Designing a minibinder against a DUF2249 domain

This site on a DUF2249 domain-containing protein from Gammaproteobacteria posed a problem of mixed chemistry: a binder had to cover exposed methionine, proline and branched aliphatic side chains while accommodating the serine, arginine and carboxylates around them.

Target sequence: MCKEIILDVHEMQSPEPMEVVMKGLENLKQGEYLRMLHRMQPFPLYDILLDNGFRYKVTDGEYGFDIYMWFAKDKKTGELIKSLI

Starting 88-residue minibinder: NELTEEEVFRFIEKIRKAGAKGTKKQRKVFKRFMKELKKLKEEGESFSEEAIERIAKVGKEVAEENPEDEELLDMIWLLFWQLRKLAQ

Structure prediction before any mutation:
Amino acid sequence: MCKEIILDVHEMQSPEPMEVVMKGLENLKQGEYLRMLHRMQPFPLYDILLDNGFRYKVTDGEYGFDIYMWFAKDKKTGELIKSLI
Amino acid sequence: NELTEEEVFRFIEKIRKAGAKGTKKQRKVFKRFMKELKKLKEEGESFSEEAIERIAKVGKEVAEENPEDEELLDMIWLLFWQLRKLAQ
């Protein structure tokens, strides 16, 4: 079972959500994924995720958007996330 | 190839001049600049702490001039995150 780590940033002002998510990625382990609860899409983040060995998926969320993030090489987590969304 | 302080300043100014919103043009400038920083990292290049501090001052001024442009503020923060990795 993969572990979900929630980053609730919906009340934060930019750039605080970026600081929170980058710290979350630094601590991320295999078998875990981040779920960021955001008001807006963090478009500047996406290429950085891909370039640093992560994958992401964006869905509608309670406050606007939920952004799921996980290691690209963690296929098990990626398949789980795709099955949930 | 070494990214100079003036080149970083010009990128920040281009982002600022492209508008107060995360426009398609701003995103293209940001993407190109981040790609250039990635190449410098792969080549083992770094910036001095003094260069990082001067660039941070420019970024702070741009952020203060555009407090409502959240995408721009995210871009500036992510730029500094990338630059600090180059400085070790």

Binder helix 4 lay across the target's Met18, Met22, Pro44 and Ile48 and reached its Ser14 loop, while binder helix 2 paired lysines with the target's Asp47 and Asp51. All structures and binding effects were computed rather than measured, and may be mistaken. The starting design served as the first lead.

1. Glu7Asp was predicted to be beneficial and became the current lead. Neither side chain made a lasting contact with the target from this helix 1 position, so the interface offered no explanation.

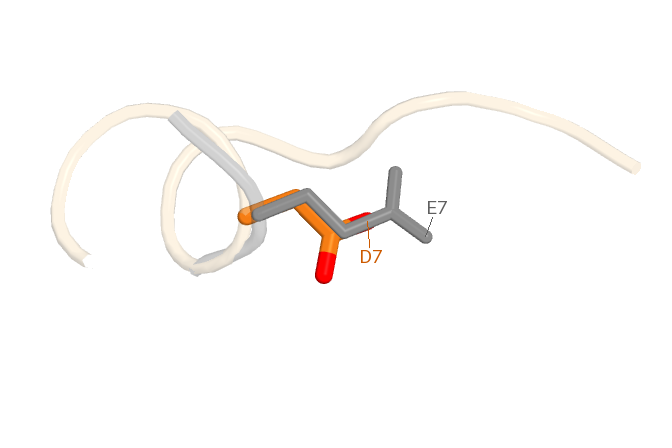
Binder edit Glu7Asp, with the old side chain gray and the new orange; target residues, blue in other close-ups, are too distant to appear. Dashes in these pictures mark polar contacts in a single prediction; the text goes by what most predictions agree on, which may be fewer bonds.

2. Phe30Leu with Leu78Gln was predicted to destabilize the complex severely, and no reliable pose emerged. Phe30 on helix 2 had covered target Pro44 and Ile48, while Leu78 on helix 4 sat among target Met18, Met22, Pro44, Leu45 and Ile48. Burying an amide there was probably costly, although the two edits' effects could not be separated.

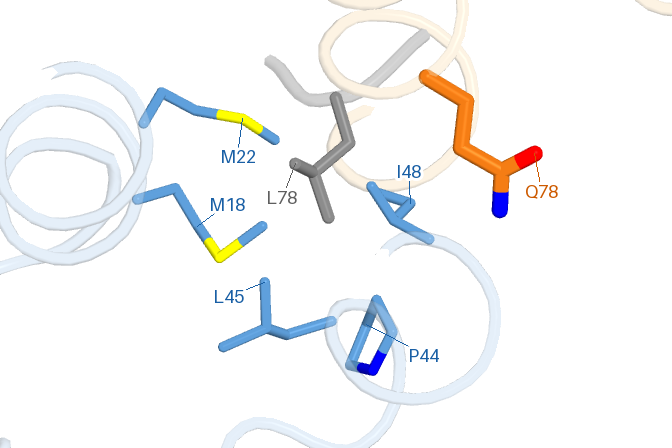
Binder edit Leu78Gln among target Met18, Met22, Pro44, Leu45 and Ile48.

3. With Met34Val, predicted affinity was lower. Methionine had reached from helix 2 to target Ile48, and valine was apparently too short. Neighboring contacts with target Phe43, Pro44 and Asp47 also lapsed, though binder Gln82 now met Ile48.

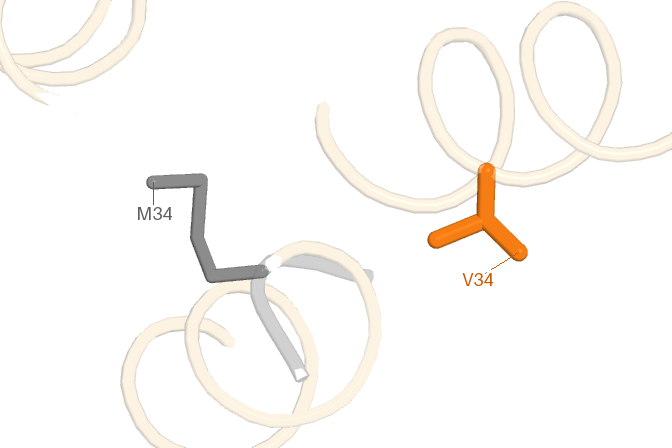
Met34Val, with the old binder laid onto the new pose and no target residue near enough to draw.

4. Glu70Arg underperformed the current lead in silico. On helix 4, arginine still lay against target Ser14 and Met40, but lost glutamate's hydrogen bonds to that serine and its salt bridge with target Arg39. Hydrogen bonds gained elsewhere seemingly could not offset the charge reversal.

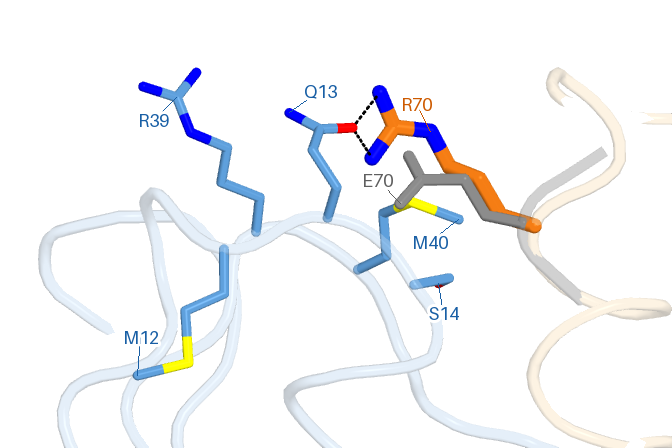
Binder edit Glu70Arg beside target Met12, Gln13, Ser14, Arg39 and Met40.

5. The modelled interface deteriorated with Glu71Tyr. This helix 4 position still touched target Pro44, but binder Glu70 lost a hydrogen bond to target Ser14, and binder Trp77 left target Met18. The ring may have nudged the helix, at a cost exceeding the gains elsewhere.

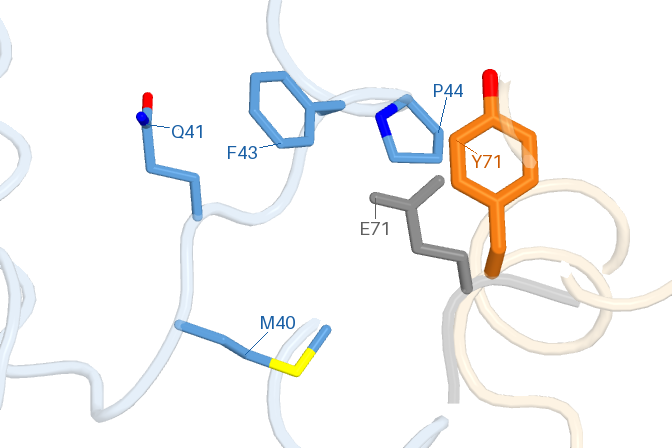
Binder edit Glu71Tyr near target Met40, Gln41, Phe43 and Pro44.

6. Asp74Glu with Lys85Arg, both on helix 4, was predicted to be strongly deleterious, leaving the binder's placement uncertain. Asp74 had hydrogen-bonded to target Ser14 and rested against Met18, whereas Lys85 only grazed target Asn52. An extra methylene might have misplaced the carboxylate, but neither edit was tested alone.

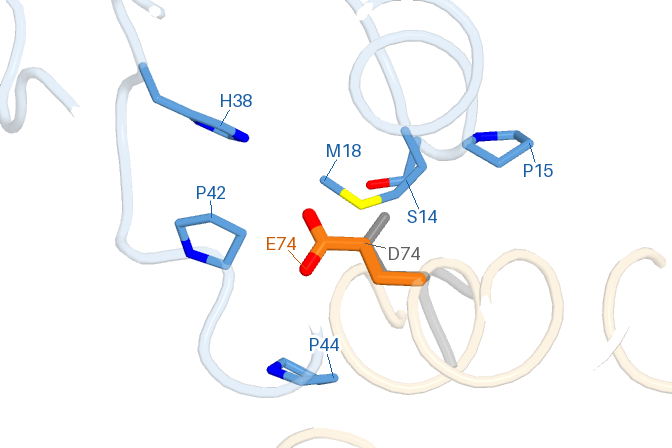
Binder edit Asp74Glu with target Ser14, Pro15, Met18, His38, Pro42 and Pro44.

7. Ala51Leu with Ala63Ser outperformed the current lead in silico, and both edits were carried forward alongside Glu7Asp. Neither helix 3 position engaged the target before or after. Binder Lys38 lost its packing against target Asp51 but kept the salt bridge, which did not explain the gain. An effect on the binder's own fold was possible.

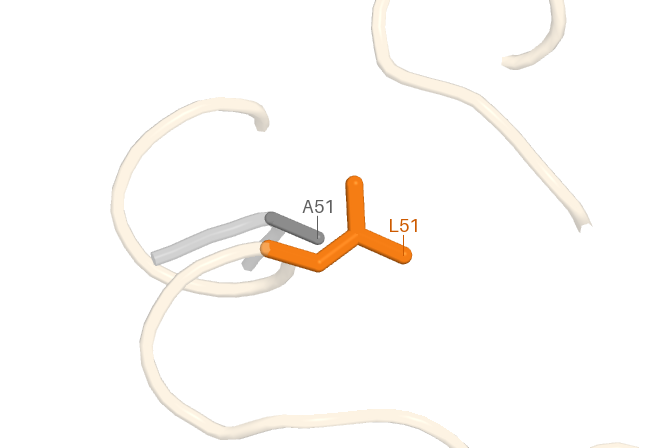
Binder edit Ala51Leu, with no target residue within drawing distance.

8. Predicted affinity was far lower with Asp74Tyr, and the binder could not be placed with confidence. A bulky phenol probably could not reproduce aspartate's hydrogen bond to target Ser14 while fitting beside Met18.

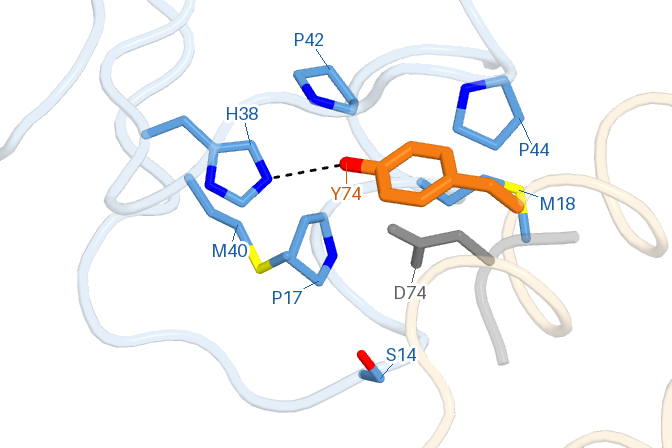
Binder edit Asp74Tyr amid target residues including Ser14, Pro17, Met18 and Pro44.

9. Asp74Trp with Met75Ile underperformed by a wide margin in silico. On helix 4, Ile75 retained methionine's contact with target Pro44, and the indole spread over target Pro17, Met18, Val21, Pro42, Pro44 and Leu45. However, aspartate's hydrogen bond to target Ser14 disappeared, as did binder Glu70's salt bridge to target Arg39. Added nonpolar contact did not rescue the design, though either edit could have caused the decline.

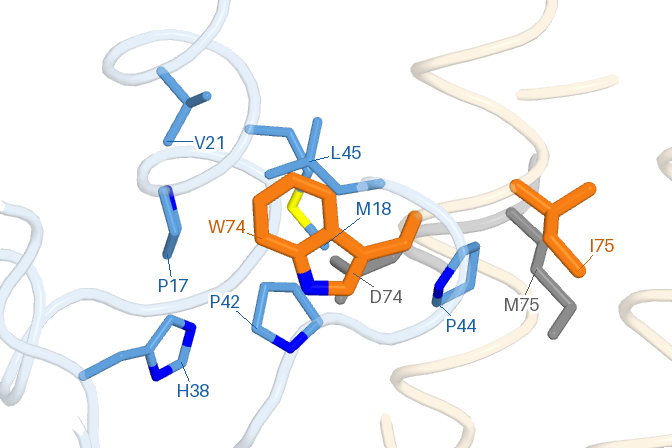
Binder edits Asp74Trp and Met75Ile with target Pro17, Met18, Val21, His38, Pro42, Pro44 and Leu45.

10. Met75Val alone was predicted to destabilize the complex greatly. Both residues touched target Pro44, so the contacts left this unexplained. Beta-branched valine may have suited the helix less well than flexible methionine, a concern that also applied to the earlier isoleucine.

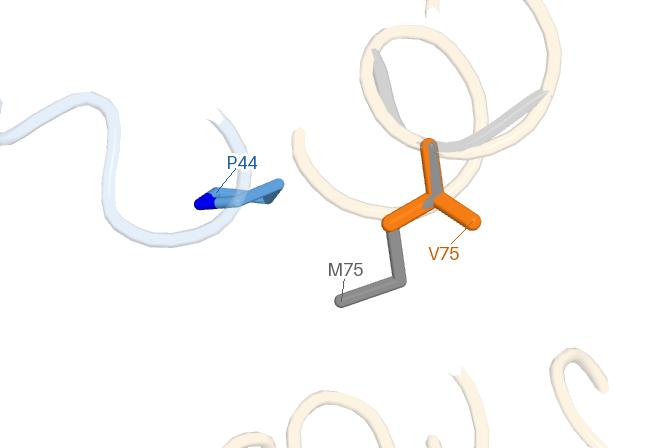
Binder edit Met75Val next to target Pro44.

11. With Trp81Ile, the modelled interface deteriorated sharply. Tryptophan had spanned target Met22 and Ile48 from helix 4, whereas isoleucine merely brushed Met22. The smaller side chain presumably left this end of the hydrophobic patch poorly covered.

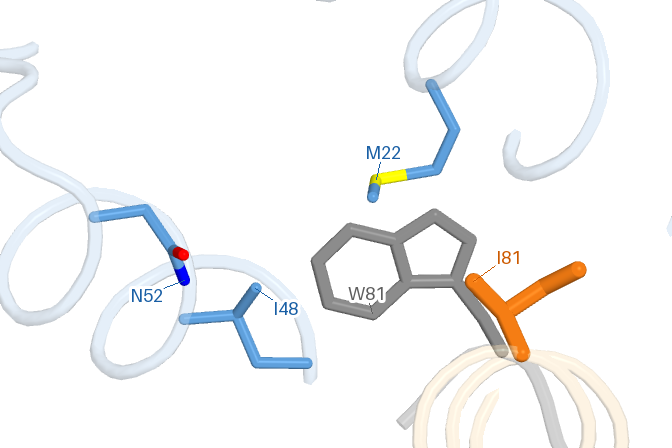
Binder edit Trp81Ile facing target Met22, Ile48 and Asn52.

12. Lys41Glu with Trp77Tyr was predicted to be roughly neutral and was not kept. Position 41 on helix 2 had no persistent target contact either way. On helix 4, tyrosine preserved tryptophan's packing against target Pro15, Met18, Glu19 and Met22 but lost the hydrogen bond to Glu19, while binder Trp81 gained one to target Glu26. Another aromatic ring thus seemed tolerable in this pairing.

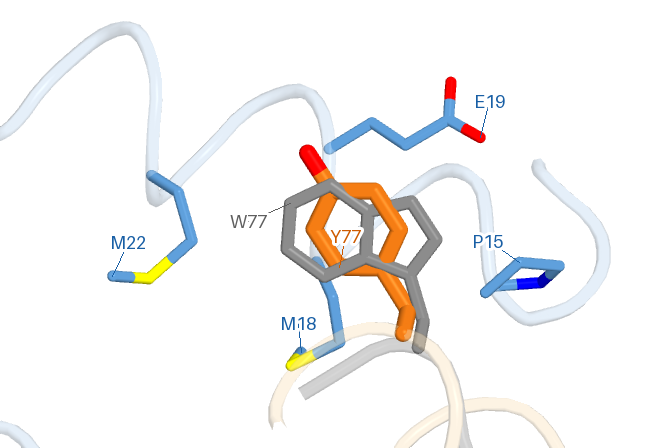
Binder edit Trp77Tyr against target Pro15, Met18, Glu19 and Met22.

13. Ile15Val with Trp77Tyr gave lower predicted affinity. Tyrosine packed as in the previous design, with the same exchange of hydrogen bonds, and position 15 on helix 1 never settled against the target. The comparison suggested a cost from valine, perhaps in internal packing, but Lys41Glu was also absent this time.

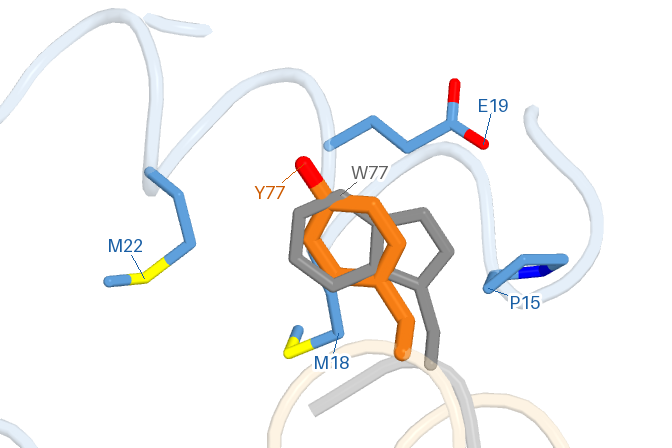
Binder edit Trp77Tyr in this design, with target Pro15, Met18, Glu19 and Met22.

14. Lys38Tyr with Glu71Asp was predicted to be highly deleterious. Tyrosine forfeited the salt bridge from helix 2 to target Asp51, and that helix also lost packing against target Phe43, Pro44 and Asp47. Asp71 rested on target Pro44, which glutamate had only skimmed in the current lead. Loosening of helix 2 was a plausible cause, but neither edit was isolated.

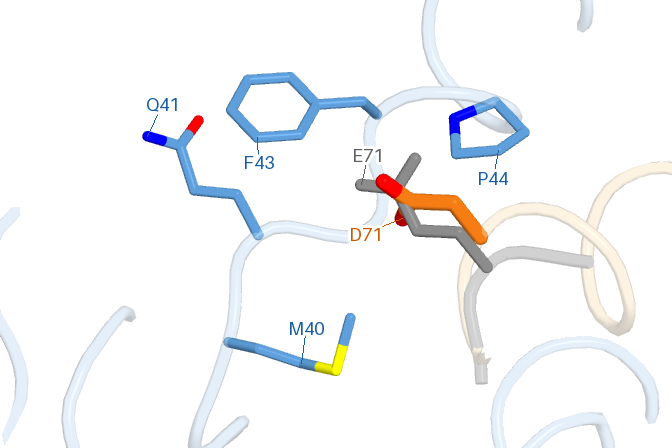
Binder edit Glu71Asp near target Met40, Gln41, Phe43 and Pro44.

15. Leu78Glu underperformed severely in silico and yielded no trustworthy pose. Leucine had nestled among target Met18, Met22, Pro44, Leu45 and Ile48, where a carboxylate would shed water without finding a partner. Like the design containing glutamine here, this pointed to a need for a nonpolar side chain.

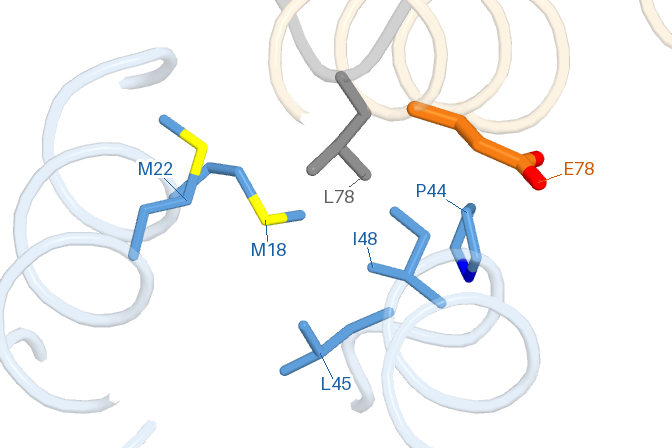
Binder edit Leu78Glu among target Met18, Met22, Pro44, Leu45 and Ile48.

16. Asp74Ala was predicted to destabilize the complex strongly, with no dependable binding geometry. Alanine added no bulk beside target Met18 but could not replace aspartate's hydrogen bond to target Ser14. Taken with the designs carrying glutamate, tyrosine and tryptophan, this suggested that both polarity and reach mattered.

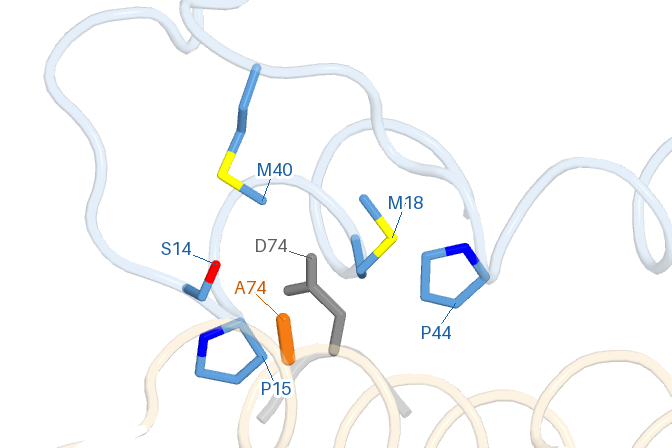
Binder edit Asp74Ala laid onto the earlier design's pose, with target Ser14, Pro15, Met18, Met40 and Pro44.

17. Predicted affinity was much lower for Phe30Asn. The phenyl ring had leaned on target Pro44, whereas asparagine held no stable contact, and binder Met34 also lost target Ile48. The ring probably helped seat helix 2 on the nonpolar surface.

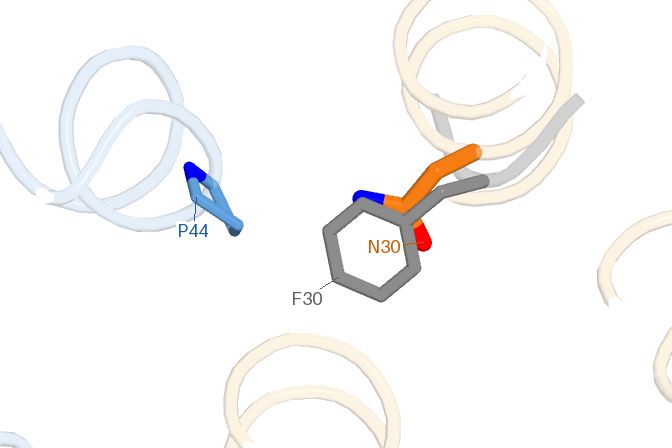
Binder edit Phe30Asn beside target Pro44.

The best overall was design 7, carrying Glu7Asp, Ala51Leu and Ala63Ser. Its interface was modelled with confidence, and it far outperformed the start in silico, although none of these edits made steady contact with the target.

Final sequence: NELTEEDVFRFIEKIRKAGAKGTKKQRKVFKRFMKELKKLKEEGESFSEELIERIAKVGKEVSEENPEDEELLDMIWLLFWQLRKLAQ

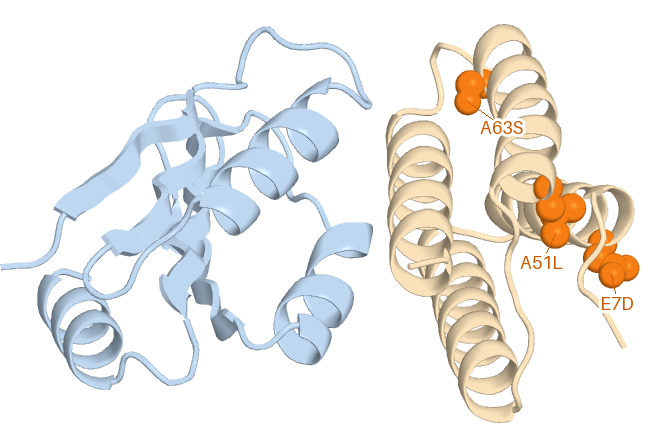
The final complex, with the target pale blue, the binder pale orange and side chains that differ from the start as orange spheres.

For this target, the predictions favored a nonpolar center with precisely placed polar groups around it. On binder helix 4, that meant aliphatic Leu78 in the hydrophobic patch, broad Trp81 across target Met22 and Ile48, an aromatic ring at position 77, and flexible Met75 at target Pro44. Two binder carboxylates held the edge: short Asp74 at target Ser14, and Glu70 at target Ser14 and Arg39. On helix 2, the models preferred hydrophobic Phe30 and long Met34, with Lys31 and Lys38 facing target Asp47 and Asp51. They disfavored polar residues at binder positions 30 and 78, short branched ones at 34, 75 and 81, charge reversal at 70, tyrosine at 71, and every replacement tried for Asp74. The predicted gains came from keeping these interface residues and editing the scaffold behind them.